Editing a nanobody against the ribosomal silencing factor RsfS

The target is RsfS from a Verrucomicrobiales bacterium: MPNKTPETAPRQLAILCAELADKVKAEDVRVLDVRGVSGVTDYFVLATGNNEPHVRAIWNEIARRTKELHLTTTRNPEGARSGKWVVLDFYDVVVHVLHRDQRTEYDLDALWNDAPTVPLPFIEKATA

The starting nanobody is: EVQLVESGGGLVQAGGSLRLSCVASGIIIRLYTLAWYRQPPGNERDWVATIVLDYTRYADSVKGRFTVSRDNAKNTLYLQMNSLEPEDTATYYCWDVDNDIWGQGTLVTVSS

Here is the predicted structure of the unmutated complex.
């Protein structure tokens, strides 16, 4: 069969979330394919904000655009009031927007270092 | 097997317009993440634009001048390039980000 099935939609949603994070200047944006290492989701999206208002801007942009595109989350963002670690749960994609301090302290990149990184279209200067 | 074929490149004067096409086979183009890249002579490939889940995003250098669109019936991705400048001279590539498949490219030359 030449055509891919709907199972590619979570990957595209993860990439969309990463694009939106990068649009509002999030740092250290990554998408991790955790299908082989996680029992609870297919993709993680990681994005870092410089300060609490920036963290808020990042997750708000993701939430706003995904809502406009009818890409529904079933829960309110976790941790949104603190502005330090916000989780958007789209079931097959889980987005983590972290303050810079929390990104370093918890070292989520190292925790999931066995998960493949998904290529992102906008990393033009970081890739050859 | 996924294949992407770009076309529509050519020589154009500064201020002119071109429309590039990327015809896909082996995928339903609407369901995939696609990007346009360009490689200026003697330089690395630079990101131009992304389309994912009907969201489009552009590099700052082309925003307002370039537009990405899709024709799902023809399984074709387009790049409309307006107000072309000599700095837009490059080989333009279509990239299926999900499958990591590149087209062979189409050359655009913008003369002053």
């Amino acid at each position: 069969m030449p055509n891919k099935t709907p199972e590619t939609a979570p990957r595209q949603l993860a990439i969309l979330c990463a694009e939106l994070a990068d649009k509002v200047k999030a740092e250290d944006v990554r998408v991790l394919d955790v299908r082989g290492v996680s029992g609870v989701t297919d993709y993680f999206v990681l994005a870092t904000g410089n300060n609490e208002p920036h963290v808020r801007a990042i997750w708000n942009e993701i939430a706003r655009r995904t809502k406009e595109l009818h890409l529904t989350t079933t829960r309110n963002p976790e941790g949104a009031r603190s502005g330090k670690w916000v989780v958007l749960d789209f079931y097959d994609v889980v987005v983590h927007v972290l303050h810079r301090d929390q990104r370093t302290e918890y070292d989520l990149d190292a925790l999931w270092n066995d998960a493949p990184t998904v290529p992102l279209p906008f990393i033009e200067k970081a890739t050859a | 097997e996924v294949q992407l074929v770009e076309s529509g490149g050519g020589l154009v004067q500064a201020g002119g317009s071109l429309r590039l096409s990327c015809v896909a086979s082996g995928i339903i183009i609407r369901l995939y993440t696609l990007a346009w890249y360009r490689q200026p002579p003697g330089n690395e490939r630079d990101w131009v634009a992304t389309i994912v889940l009907d969201y489009t995003r552009y590099a700052d250098s082309v925003k307002g001048r370039f537009t990405v669109s899709r024709d799902n019936a023809k399984n074709t991705l387009y790049l409309q390039m307006n107000s072309l400048e000599p700095e837009d001279t490059a080989t333009y590539y279509c990239w299926d980000v999900d499958n990591d498949i590149w087209g062979q490219g189409t050359l655009v030359t913008v003369s002053s």

The site spans a target helix bearing R11, Q12, I15, L16 and E19, and a loop bearing P119, P121 and F122. The nanobody's CDR2 lies along the helix, while its framework and CDR3 meet the loop. Numbering runs sequentially along each chain, not by an antibody scheme. All structures and outcomes here are a model's predictions, and none has been measured. Each mutant is compared with the parent, the best design so far, and every edit is to the nanobody.

The first mutant, L53D in CDR2, comes out behind in the prediction. The parent's leucine rests against target Q12, L13 and L71, whereas the mutant cannot be placed with confidence. Burying a carboxylate on this largely hydrophobic patch probably costs water contacts that nothing replaces.

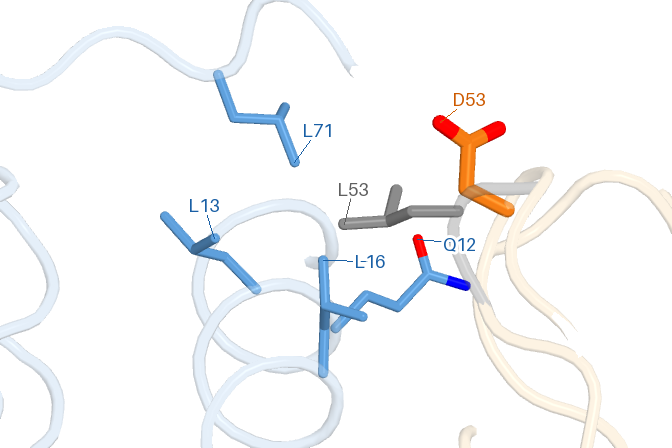
L53D overlaid on the parent's pose near target Q12, L13, L16 and L71, with the old side chain gray, the new one orange and target residues blue. Throughout, dashed lines are the polar contacts of just the one model drawn; the description keeps to bonds found in a majority of the models.

V52L is predicted to be severely damaging. The valine fits against target Q12 and L16, and with leucine the binding mode becomes uncertain. Both are hydrophobic, so extra length or different branching is the likely difficulty.

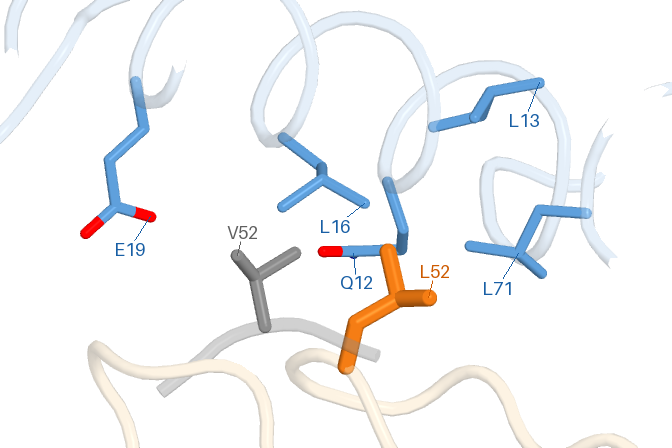
V52L beside target Q12, L13, L16 and E19.

With Y32D and Y55L together, the modelled interface deteriorates sharply. Y32 in CDR1 only grazes the target, but Y55 in CDR2 covers target L16, L20 and R65. No reliable pose remains. Losing that broad ring is a plausible cause, though the two edits cannot be separated.

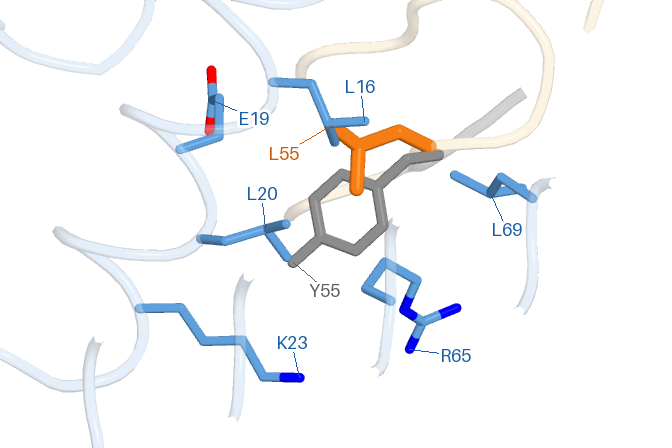
Y55L overlaid on the parent's pose near target L16, L20 and R65.

V97I, in CDR3, falls far behind in the prediction. Valine sits against target P119 and P121, and adding a single methylene leaves no dependable placement. The rigid prolines may offer little room for it.

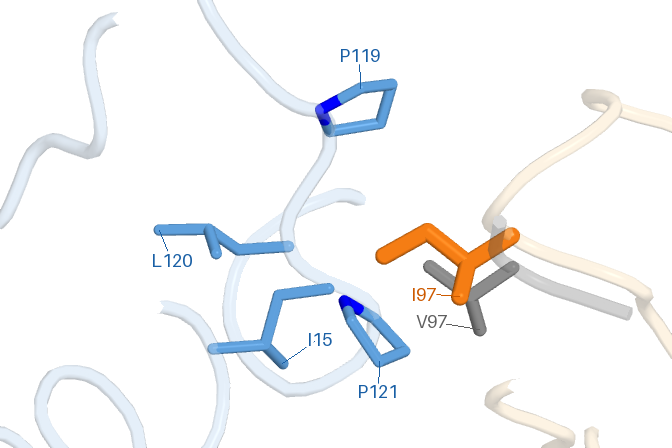
V97I beside target I15, P119 and P121.

The pair T50I and R57K is predicted to do great damage. In the parent, both CDR2 residues engage target E19, T50 by a hydrogen bond and R57 by a salt bridge, with a second bridge to D22. Isoleucine has no hydroxyl, and lysine keeps the charge without arginine's spread of hydrogen-bond donors. Either change could explain why the pose becomes uncertain.

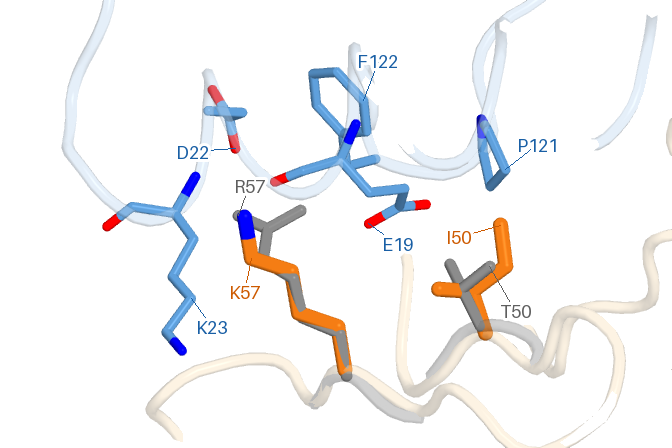
T50I and R57K overlaid on the parent's pose near target E19, D22 and P121.

L53I is predicted to be advantageous. Isoleucine keeps target Q12 and L71 and trades L13 for T8 and L16. It preserves the hydrophobic character that aspartate removed, and its shape may fit slightly differently to useful effect. This mutant becomes the parent.

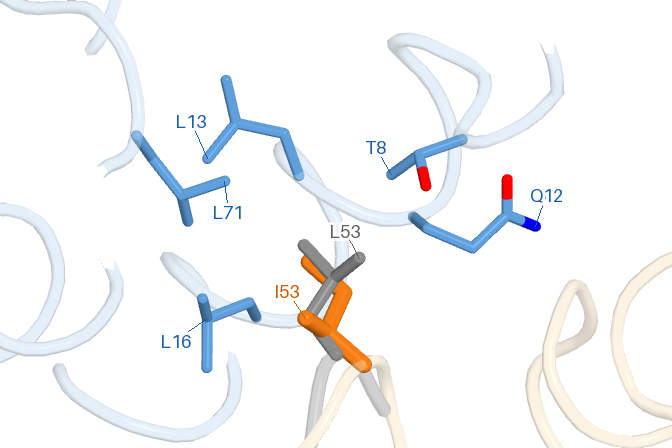
L53I among target T8, Q12, L13, L16 and L71.

Combining V52I, R57K and V97T puts the mutant far behind in the prediction, with no trustworthy pose. Each edit looks conservative, yet together they enlarge the side chain at target L16, alter the salt bridges to E19 and D22, and bring a hydroxyl to the prolines. Their individual costs are unknown.

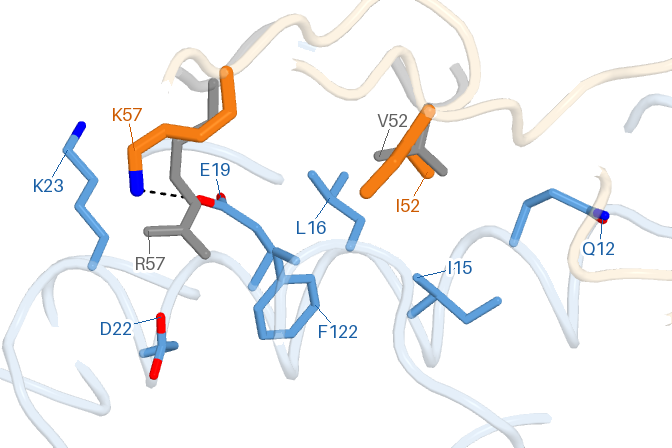
V52I and R57K near target Q12, L16, E19 and D22.

Under T33K, in CDR1, the modelled interface deteriorates greatly. The compact threonine leans on target I15, while the lysine mutant finds no confident placement. A long, charged chain probably suits neither the space nor the nonpolar surface.

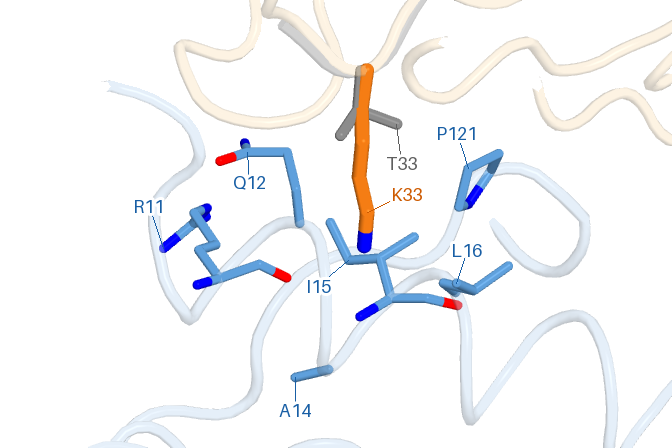
T33K overlaid on the parent's pose near target R11, Q12 and I15.

D54G is predicted to be highly damaging. This CDR2 aspartate merely brushes target L69, so the contacts do not explain why the model can no longer settle on a pose.

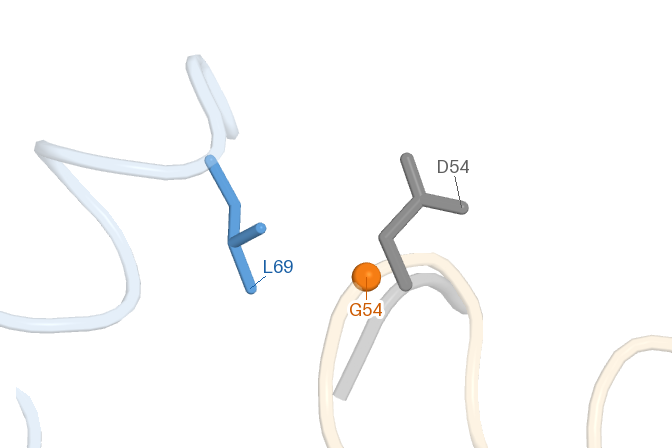
D54G overlaid on the parent's pose near target L69.

The mutant carrying T50I, I53A and Y55V comes out far behind in the prediction. It removes the hydroxyl that bonds to target E19 and shrinks two side chains that touch L16. The resulting uncertainty in placement may reflect lost hydrogen bonding, lost packing or both.

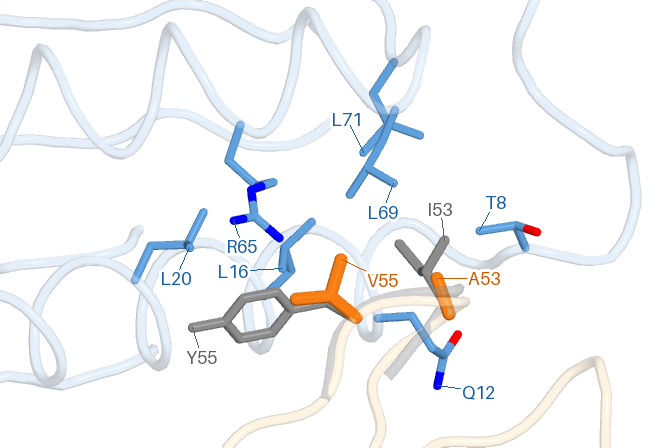
I53A and Y55V overlaid on the parent's pose near target L16, L20, R65 and L71.

With L31D, I53L and D54G, the modelled interface improves. Position 31 in CDR1 stays at the rim, lightly touching target Q12. The restored leucine meets T8, Q12, L13 and L16, and G54 makes no lasting contact. Aspartate may suit an exposed rim better than leucine, but no edit can be credited alone. Glycine at 54 fared badly by itself and leucine at 53 trailed isoleucine, so these effects appear to depend on context. All three edits pass into the new parent.

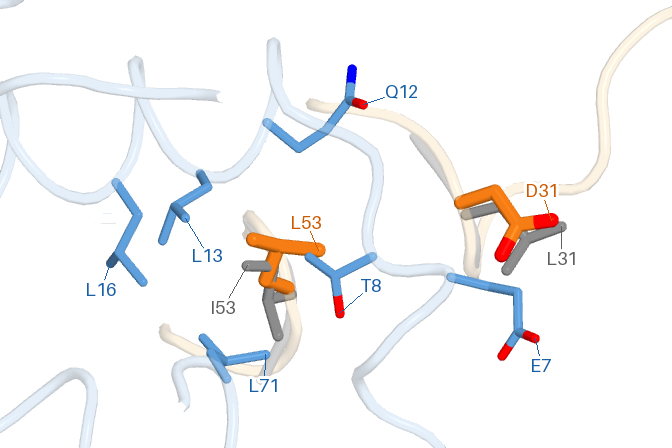
L31D and I53L near target E7, Q12, L13 and L16.

R30E, D31S and N99D are predicted to be tolerated, leaving the design about level. Position 30 stays clear of the target, S31 touches target P6, and D99 in CDR3 gains a salt bridge to target K4. An added charge pair evidently need not help, perhaps because water competes for it. The parent is retained.

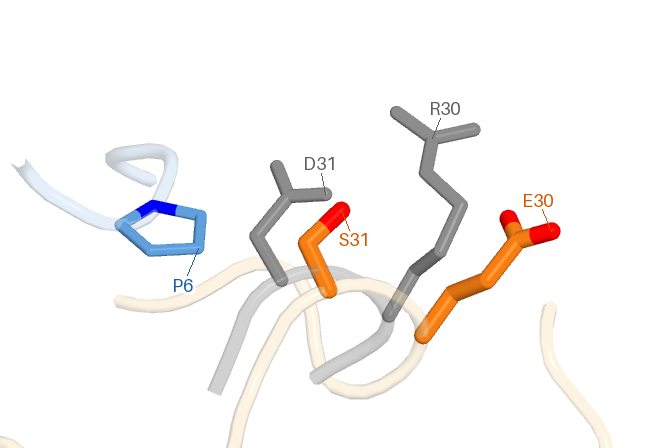
R30E and D31S, shown with target P6.

Y55L, W95Q and V97M together are predicted to be very damaging. They replace the ring over target L16 and L20 and both CDR3 side chains touching P121, and no convincing pose survives. Disturbing the packing on helix and loop at once may be too much.

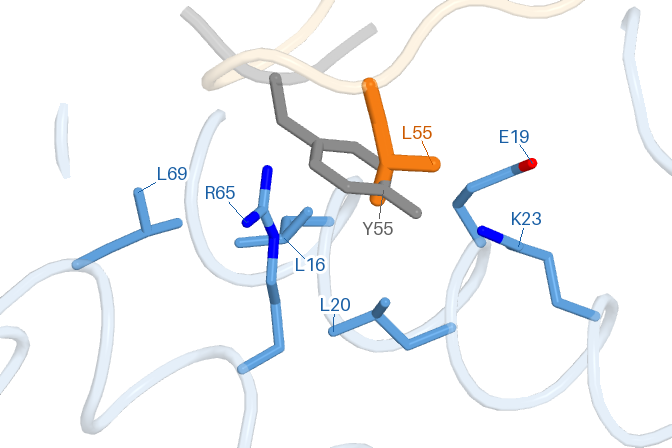
Y55L beside target L16, L20, R65 and L69.

For D31N, V52T and L53F, the prediction falls far behind the parent's. The first edit is peripheral, but the others put a hydroxyl and a bulky ring where aliphatic side chains met target Q12 and L16. Polarity or crowding could account for the unresolved binding mode.

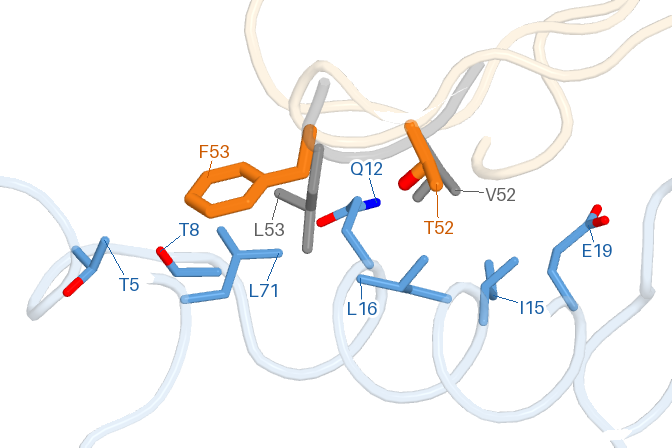
V52T and L53F overlaid on the parent's pose near target Q12, L16 and L71.

D31L, Y55M and V97D make the modelled interface deteriorate steeply. Besides restoring leucine at the rim, they exchange the ring on target L16 and L20 for a flexible chain and place a charge against P119 and P121. The pose is unreliable, plausibly because nonpolar packing suffers.

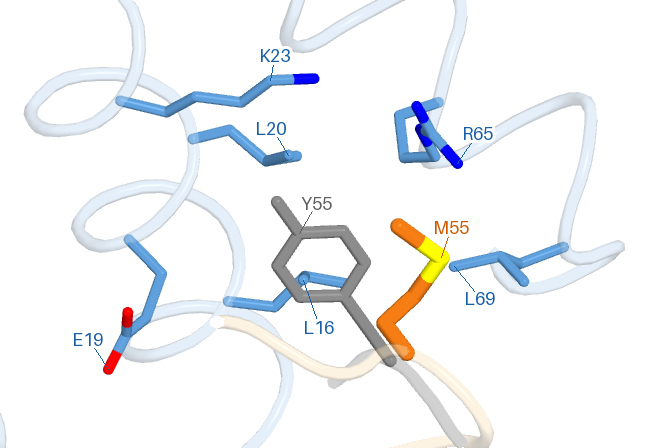
Y55M overlaid on the parent's pose near target L16, L20 and R65.

The combination D31T, Y55F and R57Q is predicted to be heavily damaging, again without a secure pose. Position 31 loses its charge and position 55 its hydroxyl, while neutral glutamine cannot reproduce arginine's salt bridges to target E19 and D22. That loss is a reasonable suspect, though it is not isolated.

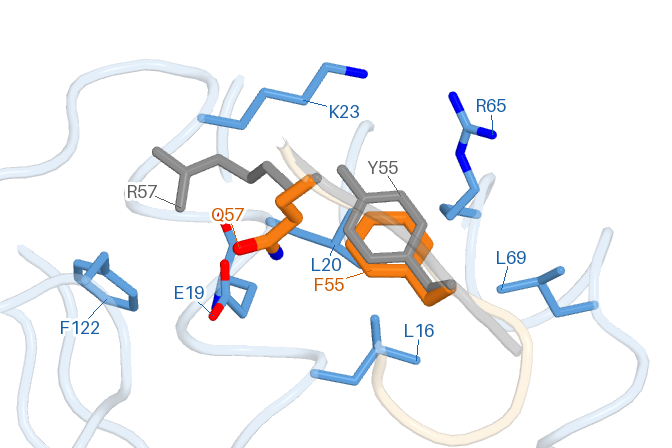
Y55F and R57Q overlaid on the parent's pose near target L16, E19, L20 and K23.

R30E with Y58A comes out ahead in the prediction. Neither position, in CDR1 and CDR2 respectively, holds a steady target contact before or after, but framework R45 now reaches target A128. The benefit may be indirect, and the contacts do not show which edit supplies it. Both are carried forward.

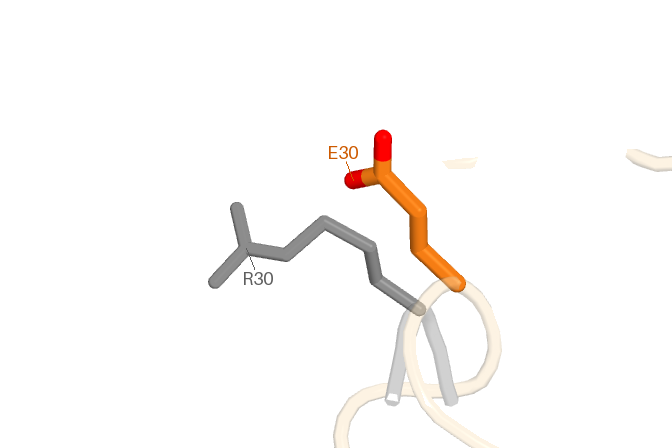
R30E, with no target residue close enough to be drawn.

Y55F alone comes out behind in the prediction. Phenylalanine keeps target L16, L20 and R65 and adds E19 and K23. Elsewhere, nanobody R45 gains target A126, while V97 loses P119. Broader contact is therefore no guarantee of improvement, and the tyrosine hydroxyl may help position the ring. The parent stands.

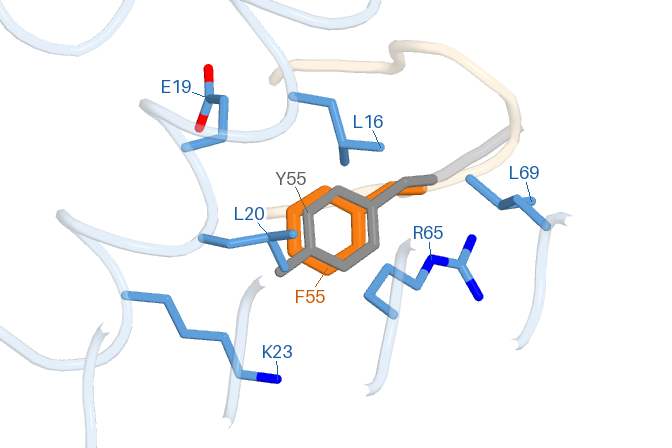
Y55F beside target L16, E19, L20, K23 and R65.

The best design carries R30E, L31D, D54G and Y58A. It has a confidently modelled interface and comes out far ahead of the start in the prediction. Its sequence is: EVQLVESGGGLVQAGGSLRLSCVASGIIIEDYTLAWYRQPPGNERDWVATIVLGYTRAADSVKGRFTVSRDNAKNTLYLQMNSLEPEDTATYYCWDVDNDIWGQGTLVTVSS

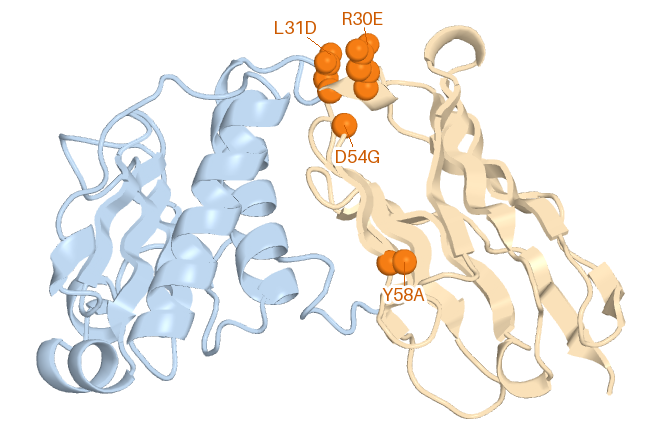
The final complex, with the target pale blue, the nanobody pale orange and side chains that differ from the start shown as orange spheres.

Against this target, the predictions favor keeping the central contacts and varying their surroundings. On the helix, they favor compact threonine at nanobody position 33 against target I15, valine at 52 and leucine or isoleucine at 53 around Q12 and L16, and tyrosine at 55 over L16, L20 and R65. The target's acidic E19 and D22 are met by nanobody T50 and R57, whose hydroxyl and guanidinium seem worth keeping, although neither was edited alone.

At the target's prolines, the predictions favor valine at 97. In the final model, nanobody Y37 and W47 also cover P121, and D98 pairs with target R11, but these were never varied. The predictions disfavor charge at 33 or 53, extra bulk at 52 or 97, and replacing Y55. Edits at 30, 31, 54 and 58 are favored only in the combinations tried, and glycine at 54 is strongly disfavored on its own.